A binder for this AcrR family transcriptional regulator faces a chemically mixed surface. The site is mostly helical, with aromatic rings set among acidic, basic and neutral polar side chains, so the problem is where to offer a charge, where a hydrogen bond and where plain hydrocarbon.

The target's sequence is: MNARKYLKQSAYRKIQKTPIEKLTVKDILEEAEVSKQTFYRYYQDKYALANEIYFELTQQGIIEPSQVNNEADWRRMYKQQFACFREHLPFIKHLYTSRETGCTLDFEIQSTIDFDKAYLKRKGADINDPRILFSLEAKDVGGTYAMRDWILRDMDVDDEEMVERFHLIIPQILVPYYE

The starting design, a 64-residue minibinder, is: PPYGNPYYKLLKNAVLDVLDGDDDDDDDVSVSDIDSSDLAFVRYYAEVNGMSEDEAVKQVKAAL

A model of the two together, with the target as the first chain:
């Protein structure tokens, strides 16, 4: 039961100090007193473990998908997410230094696209329309890279301005669904 | 974020933790067995996939 918690505590502390691409599974196991076999029962690699921690910090307890229904809800969700990034910035920053397959950037891109598809479907958009899909994916990929750059620069732009910038990148075809 | 795949992996680990504390792998897992720190994975998965939380846990256990 507690092996996962020990792994997450160890990984959180290590990643606060060191970019994830420079850590090994062995480094994480060092303090956790958990076997390599037990690690791989839960996680395919160090990125899977880190992405679980990332989700817990950034998504758990902020806003459930069904509670995001209009522009005001989106703006509130962004502000809450950004506050979480600032609270855990050394850890978050060191996750976003990596671009390896399955890294936190990949996880966030996939998660954001899936979240926005569910949102658009609830708002009545045809999520099978290739123009809708193209626009959504471009927005979410580009937005996630912009967020990564901001994090890597120690979030040197204030949150309200970044909320406005993320609002401005909504493609024209999608604008009616985000009002 | 939804769902299906990213949140399946997170919910899978929550279910695995329940099963590690149980001698019989055939026992059903319910939402009440899930650790409180993992409940967000259940809720998020269920909401995005349009199912109850109990069904979400049951579906993920069956896929193990």
């Amino acid at each position: 039961m507690n092996a996962r918690k020990y792994l997450k505590q160890s990984a959180y502390r290590k990643i606060q100090k060191t970019p994830i691409e420079k850590l090994t599974v062995k480094d994480i196991l060092e303090e956790a007193e958990v076997s390599k076999q037990t690690f791989y029962r839960y996680y395919q690699d160090k990125y899977a473990l880190a992405n679980e921690i990332y989700f817990e910090l950034t998504q758990q307890g902020i806003i459930e998908p069904s509670q995001v229904n209009n522009e005001a809800d989106w703006r509130r969700m962004y502000k809450q997410q950004f506050a979480c990034f600032r609270e855990h910035l050394p850890f978050i920053k060191h996750l976003y230094t990596s671009r390896e397959t399955g890294c936190t950037l990949d996880f966030e891109i996939q998660s954001t696209i899936d979240f926005d598809k569910a949102y658009l479907k609830r708002k009545g958009a045809d999520i099978n329309d290739p123009r809708i899909l193209f626009s959504l994916e471009a927005k979410d990929v580009g937005g996630t890279y912009a967020m990564r750059d901001w994090i890597l620069r120690d979030m040197d732009v204030d949150d309200e301005e970044m909320v406005e910038r993320f609002h401005l990148i909504i493609p024209q075809i999608l604008v009616p669904y985000y009002e | 974020p939804p769902y299906g795949n990213p949140y399946y992996k997170l919910l899978k680990n929550a279910v695995l933790d329940v099963l590690d504390g149980d001698d019989d792998d055939d026992d059903d897992v319910s939402v009440s067995d899930i650790d409180s720190s993992d409940l967000a994975f259940v809720r998020y998965y269920a909401e995005v996939n349009g199912m109850s939380e109990d069904e979400a846990v049951k579906q993920v256990k069956a896929a193990l």

All structures and binding outcomes here are computer predictions, not measurements. Each candidate carries one edit to the template, meaning the best design so far, and is compared with it.

Q: The binder's Glu47, in its second helix, rests on the target's Pro65, close to the like charge of Glu64. Does E47F tend to improve or spoil binding?

A: It is predicted to improve it greatly, and this candidate becomes the template. Phe47 keeps Pro65 and adds the target's Phe115, Ala118 and Tyr119, while the binder's Val48 now meets Asp114. The edit probably both relieves a repulsion and covers a hydrophobic patch.

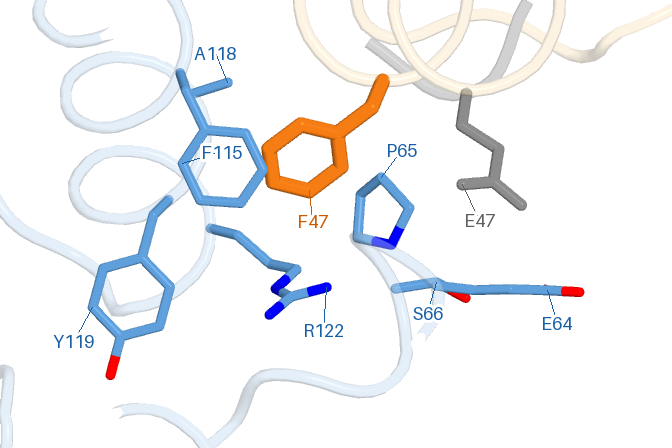
E47F, with the old side chain in gray, the new one in orange and target residues in blue, including Glu64, Pro65, Phe115 and Tyr119. These views use one predicted model apiece and draw its polar contacts as dashes; the text counts only contacts that most of the models share.

Q: Asp38, early in the binder's second helix, forms a salt bridge with the target's Arg4. What is the expected outcome of D38I?

A: Binding is likely to be badly impaired, and the template stays. The candidate has no reliably predicted placement on the target. Isoleucine cannot pair with arginine, so losing the bridge is a plausible cause.

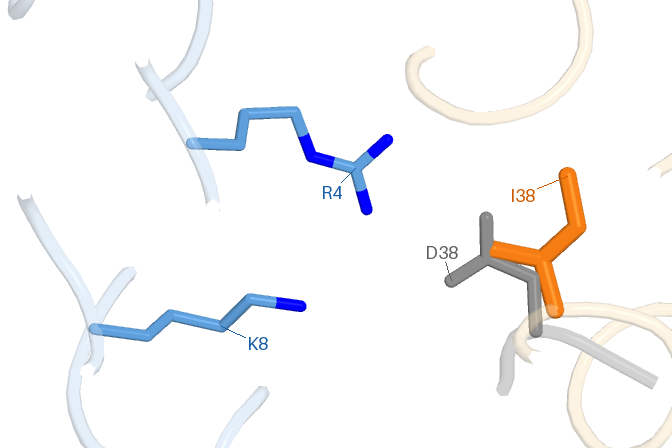
D38I beside the target's Arg4 and Lys8.

Q: Tyr7, in the binder's first helix, lies against the target's Phe55, Ser111 and Asp114 and hydrogen bonds to the Ser111 backbone. After Y7R, how well does the binder bind?

A: Probably far less well, so the edit is dropped. Arg7 finds no lasting partner, even with the acidic Asp114 nearby, and the binder's Tyr44 stops packing on Gln59. A long, charged chain may be awkward beside the nonpolar Phe55.

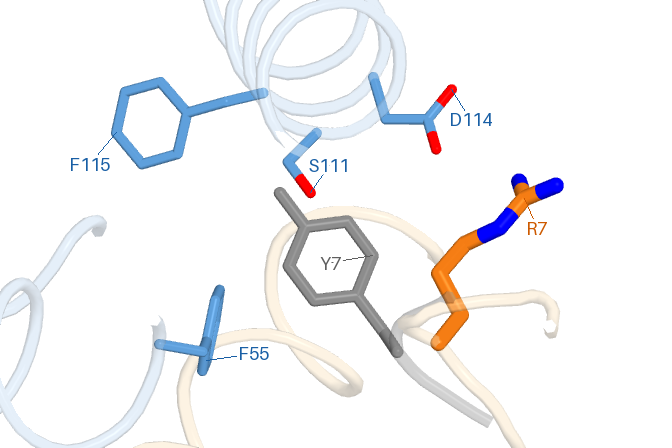
Y7R with the target's Phe55, Ser111, Asp114 and Phe115.

Q: Would the binder bind better or worse after D38E, an edit to the aspartate that pairs with the target's Arg4?

A: Much worse, by prediction, and Asp38 stays. Again the model cannot settle on a bound arrangement. Glutamate keeps the charge and adds just one methylene, so taken with the isoleucine result, this suggests that aspartate's particular reach or local shape matters.

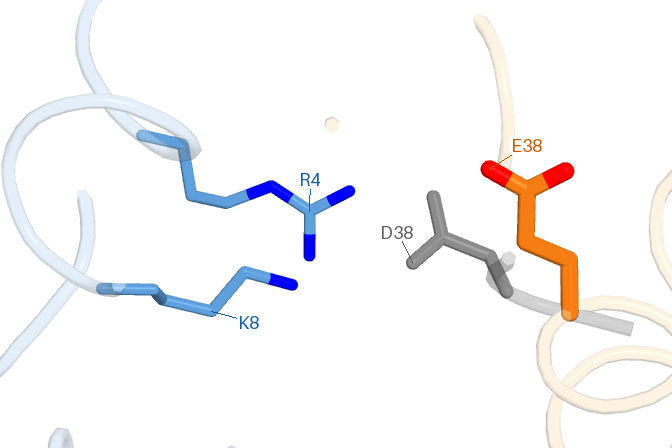
D38E laid onto the earlier design's pose, near the target's Arg4 and Lys8.

Q: What verdict does Y7T get, at the binder tyrosine that touches the target's Phe55, Ser111 and Asp114?

A: Neutral; predicted binding is about flat, and the template is unchanged. Thr7 makes no persistent contact with the target. Tyrosine's contacts therefore look dispensable, and the trouble with arginine probably lies in the charge or length it brings.

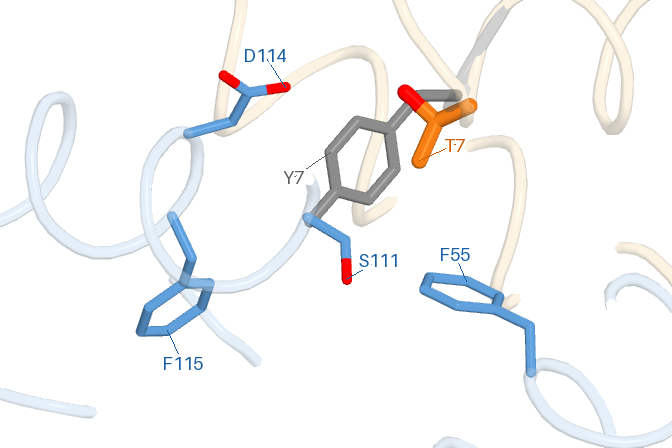
Y7T with the target's Phe55, Ser111, Asp114 and Phe115.

Q: The binder's Phe47 covers the target's Pro65, Phe115, Ala118 and Tyr119. Does F47K tend to help or harm binding?

A: It is predicted to harm it severely, so Phe47 remains. No dependable model of the complex emerges. Lysine could in principle complement the target's Glu64, but it is likely a poor substitute for a ring on this nonpolar patch.

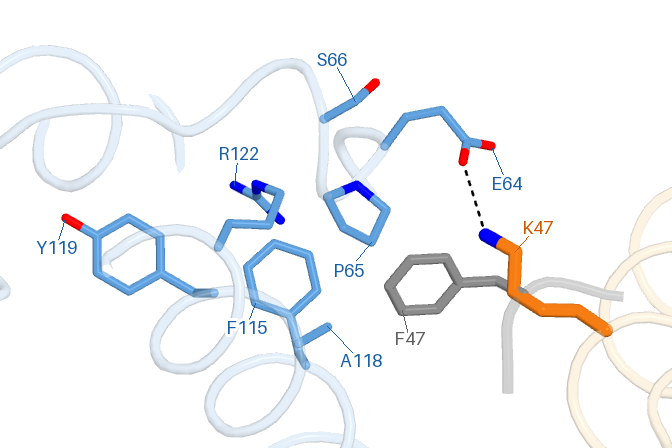
F47K among the target's Glu64, Pro65, Phe115, Ala118 and Tyr119.

Q: Phe41, in the binder's second helix, spans the target's Glu52, Phe55 and Glu56. How is F41L expected to compare with the template?

A: Binding is likely impaired, and the edit is set aside. Leu41 touches only Phe55, and a new hydrogen bond from the binder's Tyr7 to Ser111 does not make up the difference. Leucine is hydrophobic too, but seems to lack the breadth to cover the neighbouring glutamates.

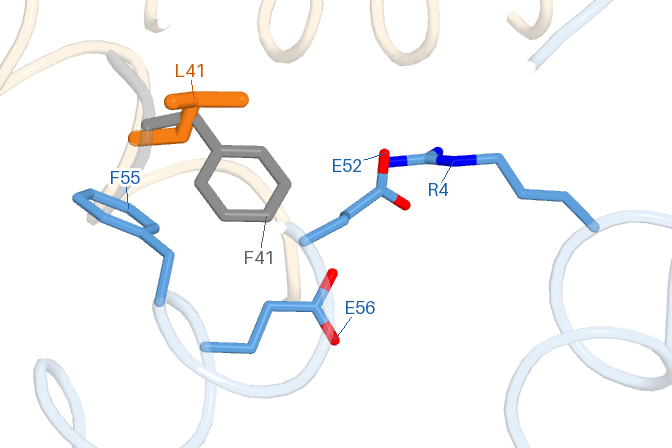
F41L facing the target's Glu52, Phe55 and Glu56.

Q: How well does the binder bind after F47R replaces the ring lying on the target's Pro65, Phe115, Ala118 and Tyr119?

A: Probably much less well, and the template stands. Arg47 forms a salt bridge with Glu64 and keeps Pro65, but gives up the other three partners, and the binder's Arg43 no longer packs on Glu64. Glutamate, lysine and arginine all trail phenylalanine here, which suggests that nonpolar coverage matters more than either sign of charge.

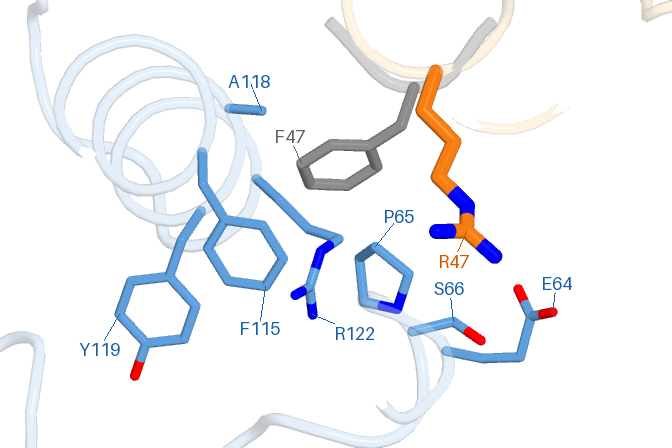
F47R among the target's Glu64, Pro65, Phe115, Ala118 and Tyr119.

Q: Asp17, in the binder's first helix, has a salt bridge with the target's Arg4, hydrogen bonds with Asn2 and Tyr42, and also leans on Tyr42. Would binding be better or worse after D17S?

A: Better, in the model, and the edit joins the template. Ser17 makes only a hydrogen bond to Arg4, while the binder's Asp20 now packs against Arg41. The contacts do not clearly explain the gain, though a small neutral residue may ease the crowding of negative charge near Asp20.

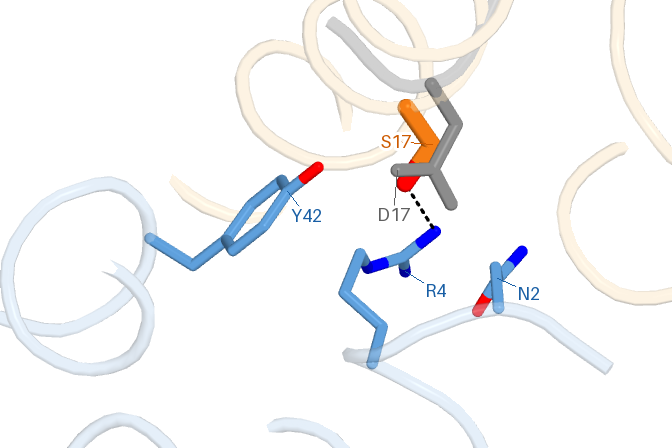
D17S beside the target's Asn2, Arg4 and Tyr42.

Q: Tyr44, in the binder's second helix, packs against the target's Phe55, Gln59, Pro65 and Phe115, and hydrogen bonds to Gln59. What is the verdict on Y44M?

A: Neutral; computed binding holds about level, and Tyr44 stays. Met44 loses Gln59 but keeps the three nonpolar partners. Filling this hydrophobic space appears to count for more than the hydroxyl does.

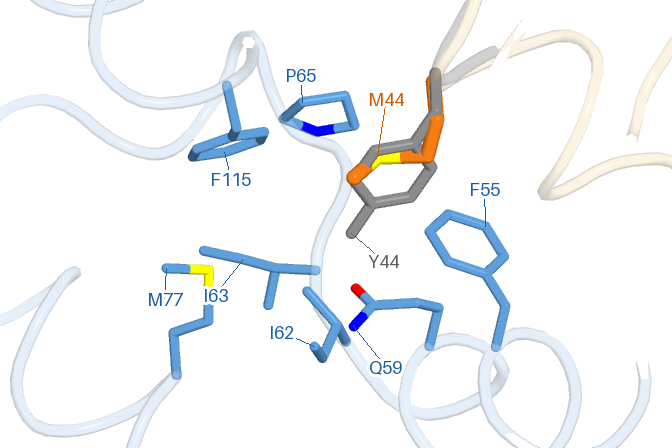
Y44M with the target's Phe55, Gln59, Pro65 and Phe115.

Q: Tyr3, in the binder's opening loop, has no consistent contact with the target. Does Y3F tend to improve or spoil binding?

A: It seems to do neither in the prediction, and it is not kept. Phe3 is just as unengaged, so the missing hydroxyl presumably has little to affect.

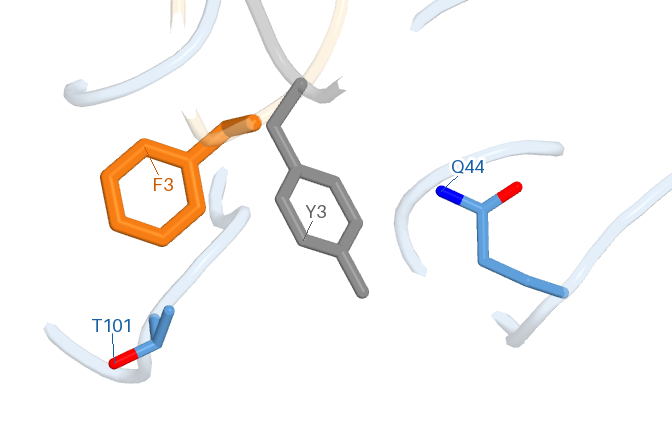
Y3F with the target's Gln44 and Thr101.

Q: Ala40, in the binder's second helix, only grazes the target's Gln59. What outcome is expected from A40V?

A: Binding is likely improved, making this candidate the template. Val40 packs against Gln59, and the binder's Arg43 gains contact with Pro65. The two added methyl groups probably close a small gap, since even a polar residue like glutamine offers a hydrocarbon stem to lean on.

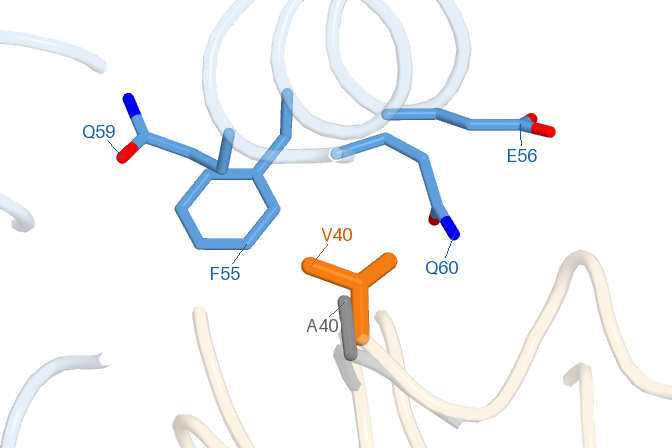
A40V near the target's Phe55, Glu56, Gln59 and Gln60.

Q: Val48, further along the same binder helix, sits against the target's Asp114. After V48A, how well does the binder bind?

A: Probably far less well, so Val48 is retained. Ala48 makes no stable contact, and the binder also loses the packing of Pro6 on Ser111, Tyr7 on Phe55 and Arg43 on Glu64. Such scattered losses suggest that valine's bulk helps seat both helices.

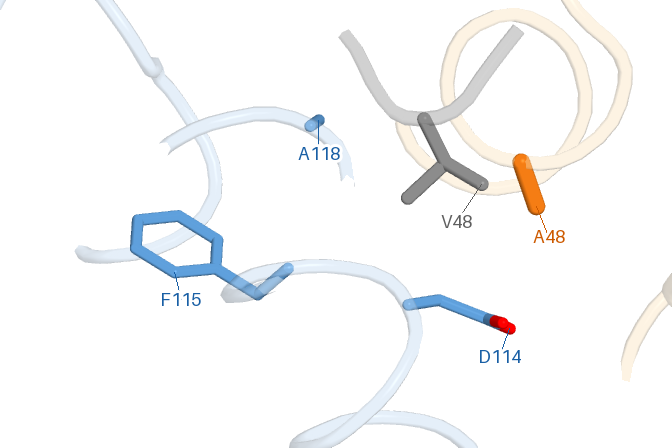
V48A beside the target's Asp114, Phe115 and Ala118.

Q: Lys61, in the binder's third helix, has no regular partner on the target. Would the binder bind better or worse after K61N?

A: Much worse, the model indicates, and the edit is discarded. Asn61 has no partner either, yet the binder's Pro6, Tyr7 and Leu10 lose their packing on Ser111, Asp114 and Phe107 respectively. No direct contact explains this; asparagine is a poor helix former and may disturb the binder's own fold.

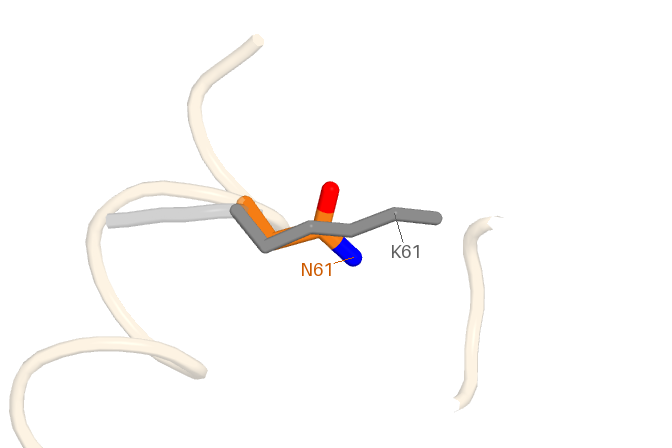
K61N, with the old binder laid onto the new pose and no target residue close enough to be drawn.

Q: Lys12, in the binder's first helix, just brushes the target's Tyr42. What verdict does K12I earn?

A: Unfavourable; predicted binding goes down, and Lys12 stays. Ile12 does not engage the target, and the binder's Leu10 loses Phe107. These small changes leave the cause uncertain, though a branched hydrophobe may shift how the helix sits.

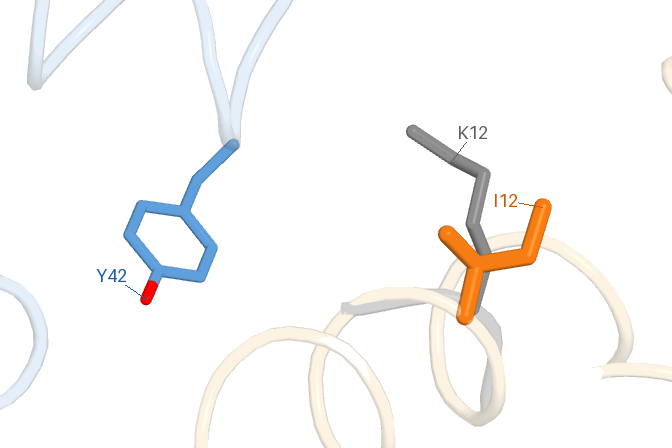
K12I near the target's Tyr42.

Q: With Val40 now in the template, the binder's Tyr44 still touches the target's Phe55, Pro65 and Phe115, and both packs on and hydrogen bonds to Gln59. Does Y44M help or harm binding in this setting?

A: It is predicted to do neither, and the tyrosine remains. Met44 again holds the nonpolar trio and releases Gln59, while the binder's Phe47 loses a contact with Arg122. The repeat supports the idea that hydrophobic bulk is the main requirement here.

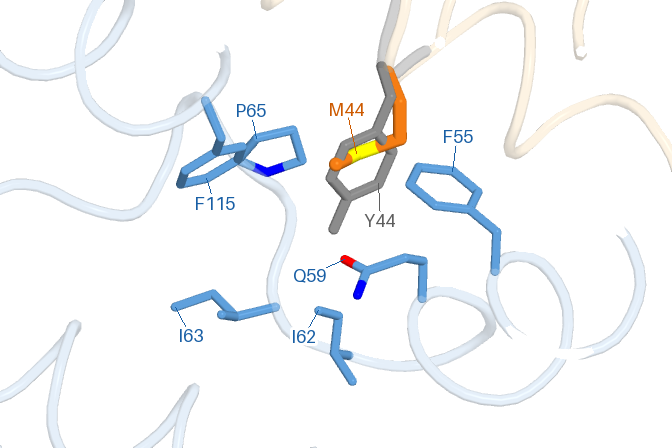
Y44M with the target's Phe55, Gln59, Pro65 and Phe115.

Q: Arg43, in the binder's second helix, lies along the target's Glu64 and Pro65. How is R43Q expected to fare against the template?

A: Binding is likely much impaired, so Arg43 is kept. Gln43 makes only a glancing contact with Ile63, and the binder's Phe47 and Pro6 lose Tyr119 and Ser111 respectively. Arginine's length, and perhaps its charge beside Glu64, seems to hold the binder against this target loop.

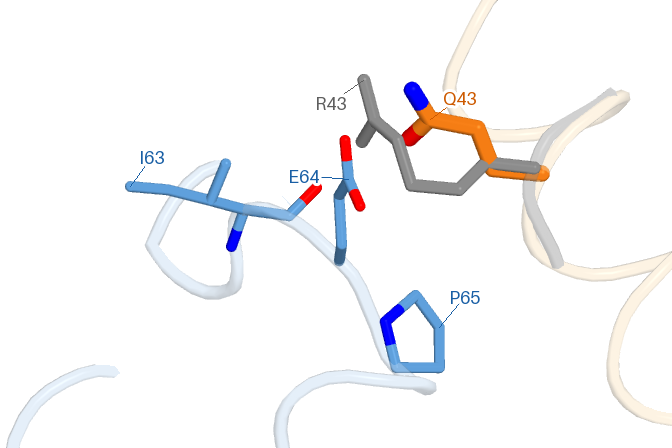
R43Q beside the target's Ile63, Glu64 and Pro65.

Q: Leu16, in the binder's first helix, rests on the target's Tyr42. After L16M, how well does the binder bind?

A: Probably about as well as before, and the template keeps leucine. Met16 touches both Tyr42 and Arg41, but the binder's Asp20 stops packing on Arg41. One contact appears to be traded for another.

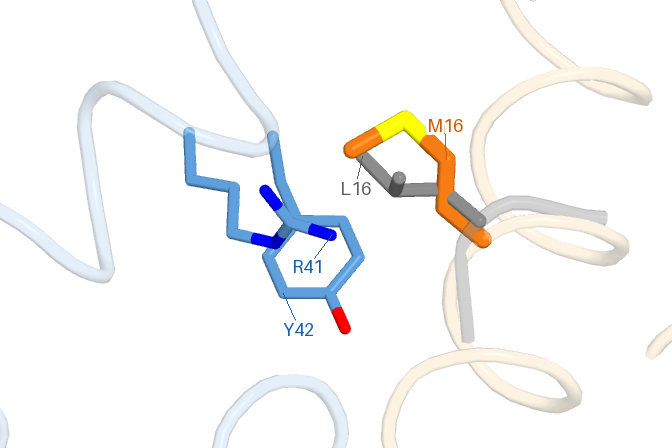
L16M with the target's Arg41 and Tyr42.

The best design overall carries E47F, D17S and A40V. It is predicted to bind far better than the starting design, with a confidently modelled interface.

Its sequence is: PPYGNPYYKLLKNAVLSVLDGDDDDDDDVSVSDIDSSDLVFVRYYAFVNGMSEDEAVKQVKAAL

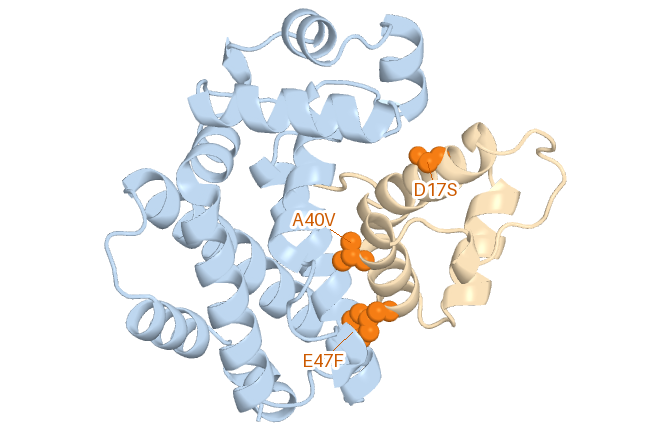
The whole final complex, with the target in pale blue, the binder in pale orange and the side chains that differ from the start as orange spheres.

The predictions favor a binder whose second helix covers the target's nonpolar surface: phenylalanine at 47 over Pro65, Phe115, Ala118 and Tyr119, a broad ring at 41 against Phe55, and tyrosine or methionine at 44 against Phe55, Pro65 and Phe115. Valines at binder positions 40 and 48 fit against Gln59 and Asp114 better than alanines do.

Around this core, they favor the binder's Asp38 paired with Arg4, its Arg43 along Glu64 and Pro65, and a small neutral serine at 17. The first helix also sets Leu10 on Phe55 and Phe107, and Asn13 and Asp20 by Tyr42, though these positions are untested. Leucine or methionine serves at binder position 16, and tyrosine or threonine at 7.

The models argue against charge at binder position 47, arginine at 7, smaller side chains at 41, 43 or 48, and even the conservative glutamate at 38. They also favor keeping the binder's Lys12 and Lys61, which seem to matter despite little or no contact with the target.